Nanobody mutations against a Halanaerobium phosphocarrier protein

The target is the phosphocarrier protein from an unclassified Halanaerobium, and the binder is a nanobody.

Target sequence: MIEKKIKIKNNNFLRAHYVAEFVNKSISYKSNITIAFDKKEVNAKNIIEVMNLRLDIDNKIEIKASGEDEKTAVIELKAFVNDETKTTNN
Starting nanobody: QVQLVESGGGLVQAGGSLRLSCAASGRTSDYKIYGWFRQAPGKEREIVGAIFSFVGLPYYADSVRGRVTISRDYAQNTVYLQMNSLKPEDTAVYYCAALDERNFFRLLRPEAYDYWGQGTQVTVSS

Structure prediction before any mutation:
């Protein structure tokens, strides 16, 4: 199991396209992936759970992965979370 | 502005399969989230599943998880609901609906969807 702390730097998780892309990317990994925020821990592969976190700027989260690709999953998801170039257009 | 037309309903024996289609037309560029709902006699309309069509990401309600698949044909602008292992309790009118992506937090709420088809009847006999 690997976990990483991330500070959200944008408001992209309030946008449907971005949240859906994040969840779809999470599904592509074989590892179990969870997000911890505000005393909640949710399945990163579940669109309902992730969107209901309503993550916004300055929110601090932990991404946890457990499985054969856990390191790749955490590295790539952390990079996705603060990548300003992916979701500038709706 | 958006027209939705469901088809593929009918009578099927328990354990059988059906594929429903939802053809979307009109000004569909602003409507990238489609939901499938059903309403059984005497019951409230409930979500079966949805698709975020801009990435092909489906959502399935727990009551049907593992028995349905939602997919999209982008060329024909059509959303499909493949239902397998049908049970008598799946008997309902099935509706396709379109949701403005700005309202995606309300995905599970029928009242959030702007456009609806007329519905197609699915009847599962025991």
């Amino acid at each position: 199991m690997i976990e990483k702390k991330i500070k959200i730097k944008n408001n992209n998780f309030l946008r449907a396209h971005y949240v859906a892309e994040f969840v779809n990317k999470s599904i592509s990994y074989k590892s179990n992936i969870t997000i911890a925020f505000d005393k909640k821990e949710v399945n990163a592969k579940n669109i309902i759970e992730v969107m209901n976190l309503r993550l916004d700027i300055d929110n601090k989260i932990e991404i946890k992965a457990s499985g054969e690709d856990e390191k790749t999953a955490v590295i790539e998801l952390k990079a996705f979370v603060n990548d300003e170039t992916k979701t500038t257009n709706n | 502005q958006v027209q939705l037309v469901e088809s593929g309903g009918g009578l099927v024996q328990a354990g059988g399969s059906l594929r429903l289609s939802c053809a979307a037309s009109g000004r569909t560029s602003d409507y990238k989230i489609y939901g499938w709902f059903r309403q059984a006699p005497g019951k409230e309309r409930e979500i079966v599943g949805a698709i975020f069509s801009f990435v092909g990401l489906p959502y399935y309600a727990d009551s049907v998880r593992g028995r349905v698949t939602i997919s999209r044909d982008y060329a024909q602008n059509t959303v499909y609901l493949q239902m397998n292992s049908l049970k008598p309790e799946d008997t309902a009118v099935y509706y396709c609906a379109a949701l403005d992506e700005r309202n995606f937090f309300r995905l599970l709420r029928p009242e959030a969807y702007d456009y609806w088809g007329q519905g197609t009847q699915v009847t599962v006999s025991s």

Every structure and every outcome described here is computed, not measured in a laboratory. Residues are numbered sequentially along each chain.

The first candidate carries L107->W in CDR3 of the nanobody. It is strongly disfavored by the calculation against the baseline, which at this point is the starting design, so the baseline stands. L107 makes only light contact with I48 and M51 of the target, and with tryptophan the model finds no placement it trusts. One plausible reason is size: the much larger ring system may not fit where leucine only grazes the surface.

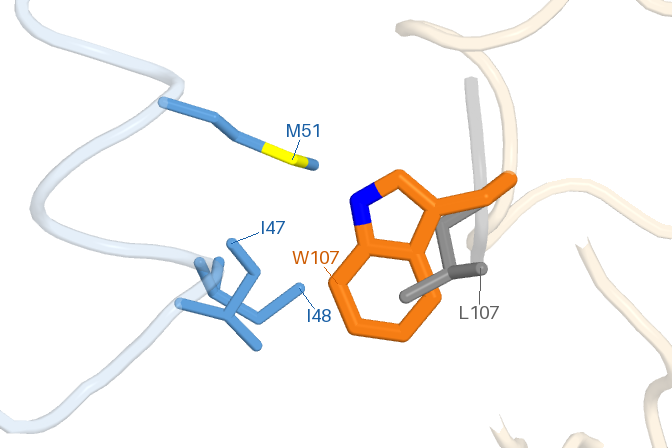
Close-up of L107->W laid onto the earlier design's pose, with the old side chain in gray, the new one in orange and target residues I47, I48 and M51 in blue. Throughout, dashed lines are the polar contacts of just the one model drawn; the discussion ignores those that don't recur across predictions.

The next candidate joins F52->Q in CDR2 with F105->M in CDR3. Its predicted affinity falls a long way, and the baseline is kept. In the baseline, F52 rests against target residues A20 and I47, while F105 covers L14, M51 and R54. Neither replacement has a reliable modelled position. Glutamine brings a polar group to the greasy pair A20 and I47, which probably hurts, but the two mutations came together and their shares cannot be separated.

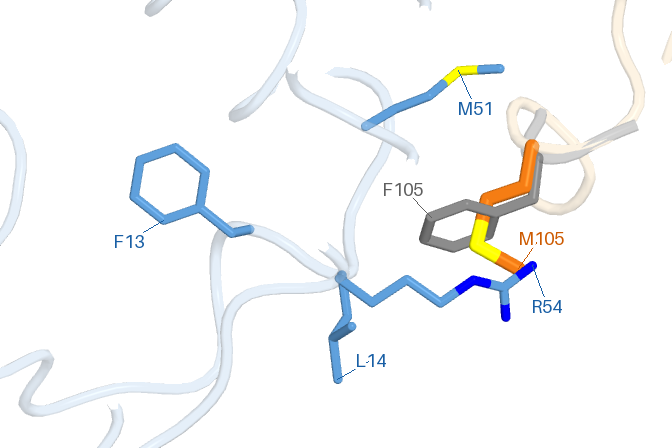
Close-up of F105->M laid onto the earlier design's pose, with target residues F13, L14, M51 and R54.

F104->N, in CDR3, is tried alone. It is far inferior by the score, and F104 stays. This phenylalanine has the broadest contact in the baseline, touching L14, R15, A16, V19 and M51 of the target. With asparagine the predicted complex loses its definition. The likely explanation is that a small polar side chain cannot replace a large aromatic one among mostly nonpolar neighbors.

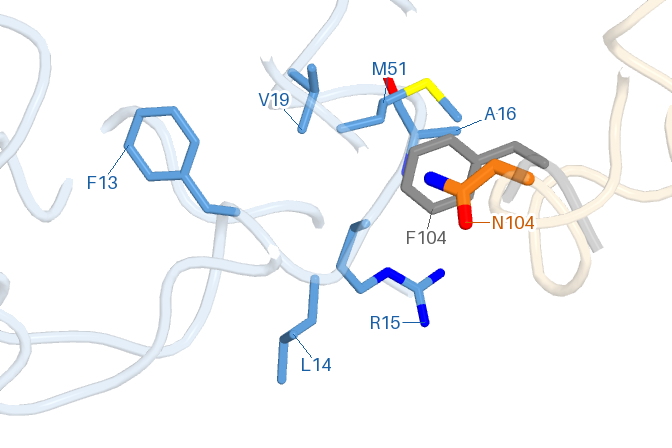
Close-up of F104->N, with target residues F13, L14, R15, A16, V19 and M51.

Another candidate combines F54->W in CDR2 with E101->Y in CDR3. The pair is expected to reduce affinity, and it is not adopted. Yet the contacts look richer than before. W54 still covers A16, H17 and A20 of the target, as F54 did, and adds a hydrogen bond to H17; Y101 now sits against A16, where E101 had only brushed A16 and N90. The contacts therefore do not explain the result, a reminder that more contact is not always a better prediction.

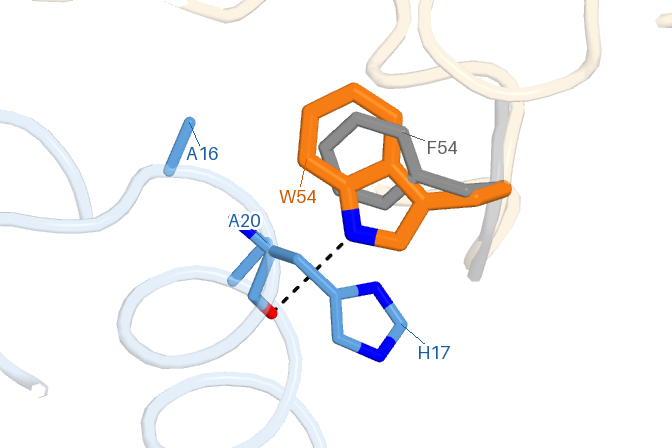
Close-up of F54->W, with target residues A16, H17 and A20.

L57->H in CDR2 is paired with F105->L in CDR3. The calculation disfavors this candidate heavily, and the baseline is unchanged. L57 fills a patch formed by A20, V23 and I47 of the target, and F105 lies on L14, M51 and R54. Neither new side chain is placed with confidence. Histidine is more polar than leucine and so probably suits that patch less well, though F105->L may share the blame.

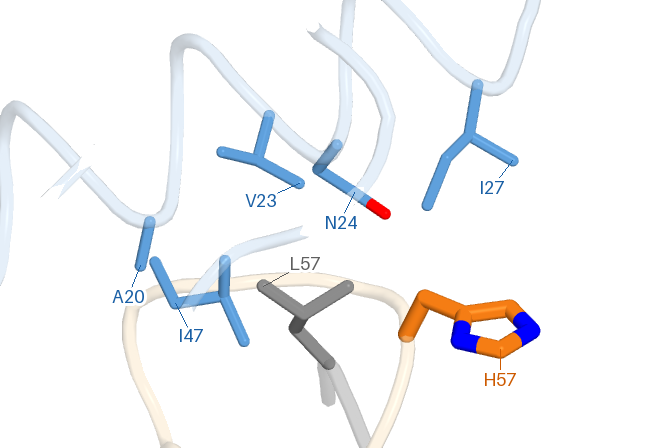
Close-up of L57->H laid onto the earlier design's pose, with target residues A20, V23, N24, I27 and I47.

The same two positions change again in L57->I + F105->I. Predicted affinity once more drops sharply, and neither mutation is carried forward. Here both replacements are nonpolar, so polarity cannot be the cause. The confident contacts of L57 with A20, V23 and I47, and of F105 with L14, M51 and R54, are gone all the same. Shape may matter, since isoleucine branches differently from leucine and lacks the ring of phenylalanine, but the pair does not show which change does the harm.

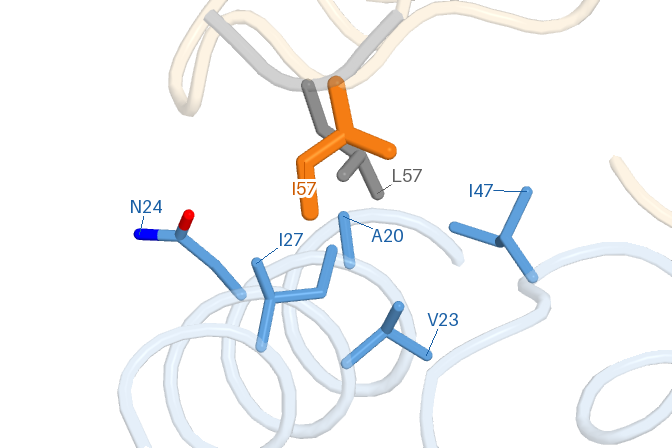
Close-up of L57->I, with target residues A20, V23, N24, I27 and I47.

Y34->I in CDR1 is combined with N103->R in CDR3. This candidate is superior by the score and becomes the new baseline. Neither position has a steady contact with the target, before or after, so the contacts offer no explanation. Any benefit would have to be indirect, and nothing here shows which of the two mutations supplies it.

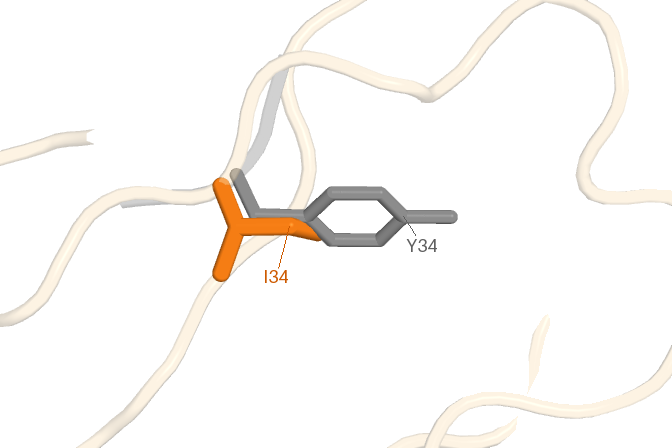
Close-up of Y34->I, where no target residue lies close enough to be drawn.

On this new baseline, F105->N is tested by itself. It is expected to reduce affinity greatly, and F105 remains. The phenylalanine lies on L14, M51 and R54 of the target, whereas N105 only skims M51, N52 and R54 and loses L14. Asparagine is probably too short to cover this surface, and its polar group gains no hydrogen bond in the model to make up for that.

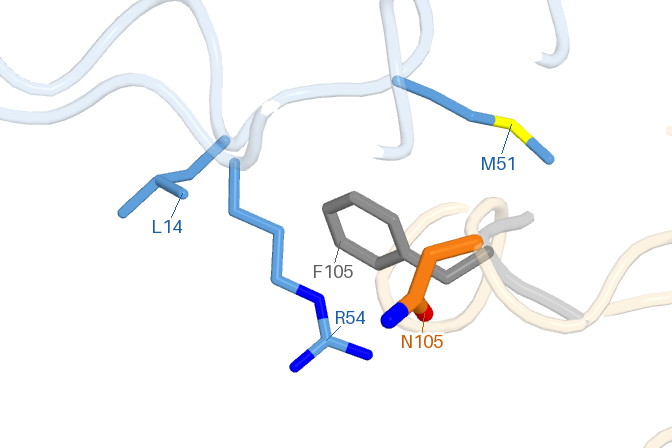
Close-up of F105->N, with target residues L14, M51 and R54.

F105->R, again a single mutation, puts a long, positively charged side chain at the same place. Predicted affinity rises, and the arginine joins the baseline. R105 gives up the contact with L14 but keeps M51 and R54, and its side chain forms hydrogen bonds to the backbone of F13 and M51 of the target. It also brings like charge close to R54, which should be unfavorable. The net gain suggests that the new hydrogen bonds outweigh that cost.

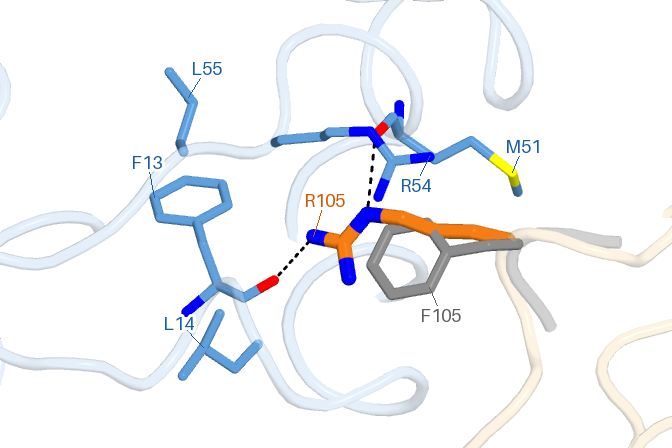
Close-up of F105->R, with target residues F13, L14, M51, R54 and L55.

S53->V and F54->A, neighbors in CDR2, change together. The pair is favored by the calculation and is carried forward. Position 53 has no steady target contact with either residue. F54 leans on H17 in this baseline, and A54 hardly reaches it. Meanwhile V55 gains contact with H17, and L57 with N24. Perhaps the smaller alanine lets these neighbors sit closer to the target, but the credit cannot be divided between the two mutations.

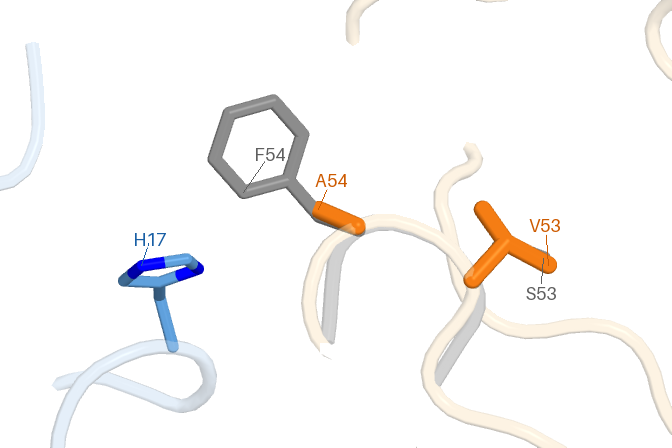
Close-up of S53->V and F54->A, with target residue H17.

L57->N returns to position 57, this time alone. It is far inferior by the score, and L57 is retained. The leucine now touches A20, V23, N24 and I47 of the target, and with asparagine the model cannot settle on a pose. Since three of those four neighbors are nonpolar, a polar side chain is probably a poor match, even with N24 nearby.

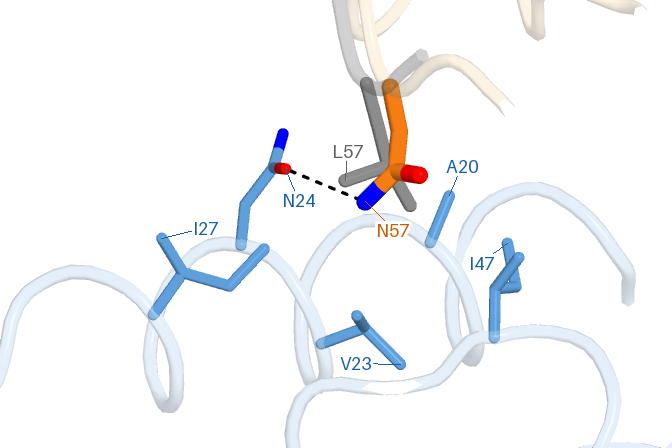
Close-up of L57->N, with target residues A20, V23, N24, I27 and I47.

Y59->D in CDR2 is joined to L108->I in CDR3. The predicted loss of affinity is large, and the baseline does not move. Y59 lies against I47 and I48 of the target, and L108 also meets I48; neither replacement is confidently placed. A negative charge facing two isoleucines is a likely problem, although L108->I could contribute too.

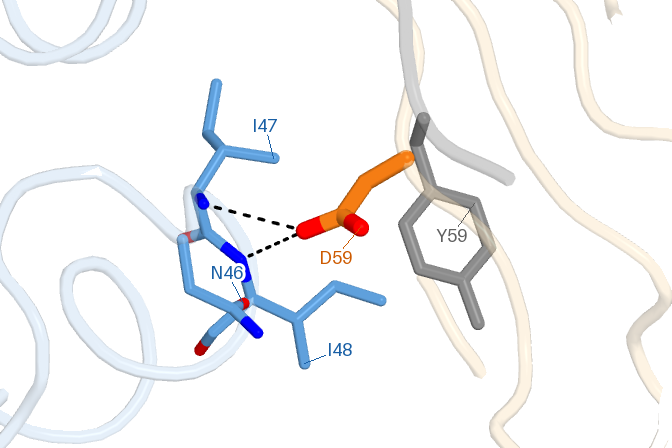
Close-up of Y59->D, with target residues N46, I47 and I48.

V53->S + R105->F restores the starting residues at both positions. The candidate is disfavored by the calculation, and V53 and R105 stay. Position 53 still has no steady target contact. F105 regains L14 and rests on M51 and R54, but the hydrogen bonds from R105 to the backbone of F13 and M51 disappear. Their loss is a reasonable explanation, and it agrees with the earlier single change from F105 to arginine, though V53->S may also play a part.

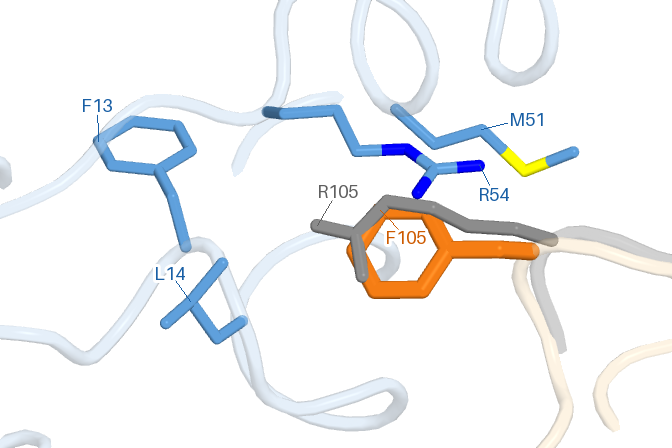
Close-up of R105->F, with target residues F13, L14, M51 and R54.

Y59->T in CDR2 accompanies R105->Y in CDR3. Predicted affinity falls, and the candidate is set aside. T59 keeps the contacts with I47 and I48 of the target. Y105 keeps M51 and R54 and a hydrogen bond to the backbone of F13, but loses the one to M51. Elsewhere, L107 gains I48 and M51 while L57 loses N24. The missing hydrogen bond may matter, but the shared change at position 59 leaves the cause open.

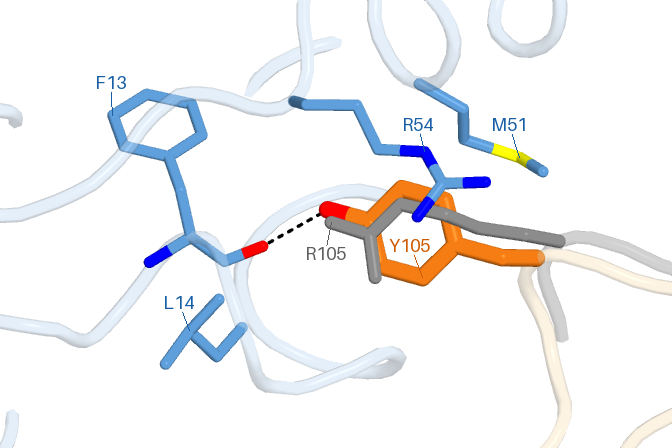
Close-up of R105->Y, with target residues F13, L14, M51 and R54.

Y59->T appears again, now with F52->M, both in CDR2. The pair is expected to reduce affinity severely, so F52 and Y59 are kept. M52 still meets A20 and I47 of the target and even adds A16, while T59 holds on to I47 and I48. L107 gains I48 and M51, and V55 loses E21. These contacts do not account for so large a drop. Both mutations remove an aromatic ring, which may be part of the answer.

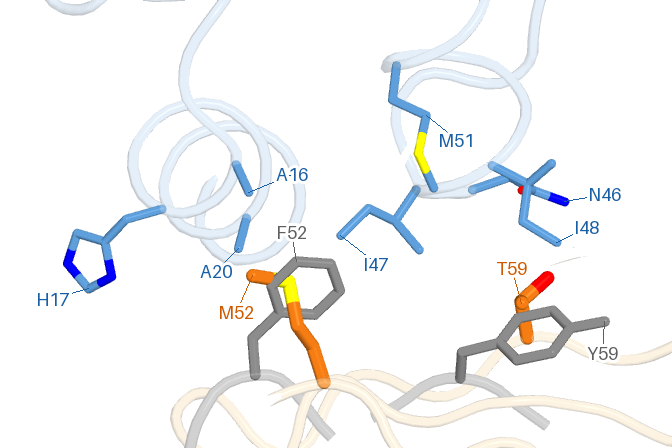
Close-up of F52->M and Y59->T, with target residues A16, H17, A20, N46, I47, I48 and M51.

A54->S is a small, single change in CDR2. It scores level with the baseline, and A54 is retained. Alanine hardly touches H17 of the target, while serine forms a hydrogen bond to it. That bond brings no predicted gain, perhaps because burying a polar group has a cost of its own.

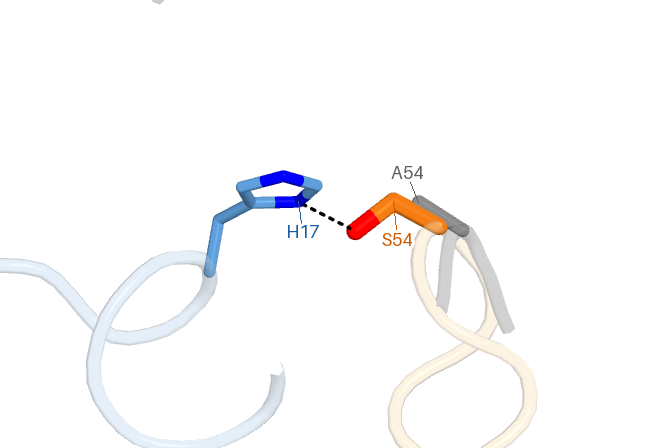
Close-up of A54->S, with target residue H17.

Y59->W, also alone, exchanges one large aromatic residue for another. The calculation shows essentially no difference, and Y59 stays in the baseline. Both side chains rest on I47 and I48 of the target, which fits the similar result: either ring seems able to cover this pair.

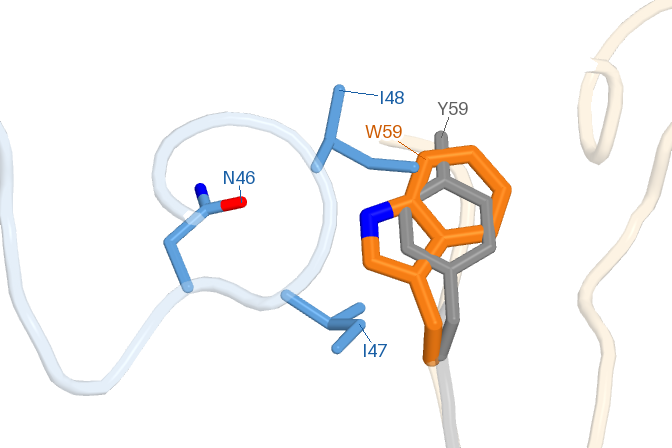
Close-up of Y59->W, with target residues N46, I47 and I48.

The best design overall is therefore the starting nanobody with Y34->I, S53->V, F54->A, N103->R and F105->R. Its predicted affinity is far above that of the starting design, and its modelled interface is confident.

Final nanobody: QVQLVESGGGLVQAGGSLRLSCAASGRTSDYKIIGWFRQAPGKEREIVGAIFVAVGLPYYADSVRGRVTISRDYAQNTVYLQMNSLKPEDTAVYYCAALDERRFRRLLRPEAYDYWGQGTQVTVSS

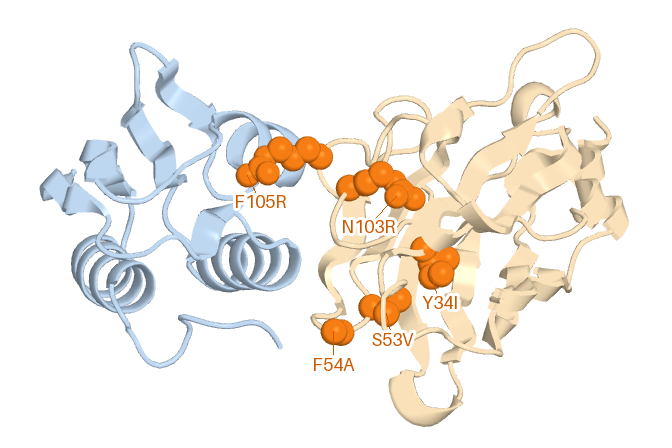
The whole final complex, with the target in pale blue, the binder in pale orange and the side chains that differ from the start as orange spheres.

What the predictions favor is a largely nonpolar binder surface laid against the target's helices, with hydrogen bonds at one edge. F104 reaches L14, R15, A16, V19 and M51, and its single change to asparagine is heavily disfavored. L57 belongs on A20, V23, N24 and I47; asparagine alone fails there, and histidine and isoleucine fail in pairs. F52, on A20 and I47, also looks worth keeping, though it was changed only alongside other positions. Position 59 calls for a large aromatic residue over I47 and I48, with tyrosine and tryptophan equivalent; aspartate and threonine appear only in losing pairs. V55 and L108 also touch the target, but V55 was never varied and L108 only once, in a pair.

Position 105 is the exception to the nonpolar rule. Arginine, which can bond to the backbone of F13 and M51, is preferred over phenylalanine even with R54 close by, while asparagine is much worse. At position 54, beside H17, small residues do well: alanine arrived together with S53->V, and serine matches it. The things to avoid are short polar side chains at 57, 104 and 105, a bulky tryptophan at 107, and the assumption that an added contact or hydrogen bond must improve the prediction.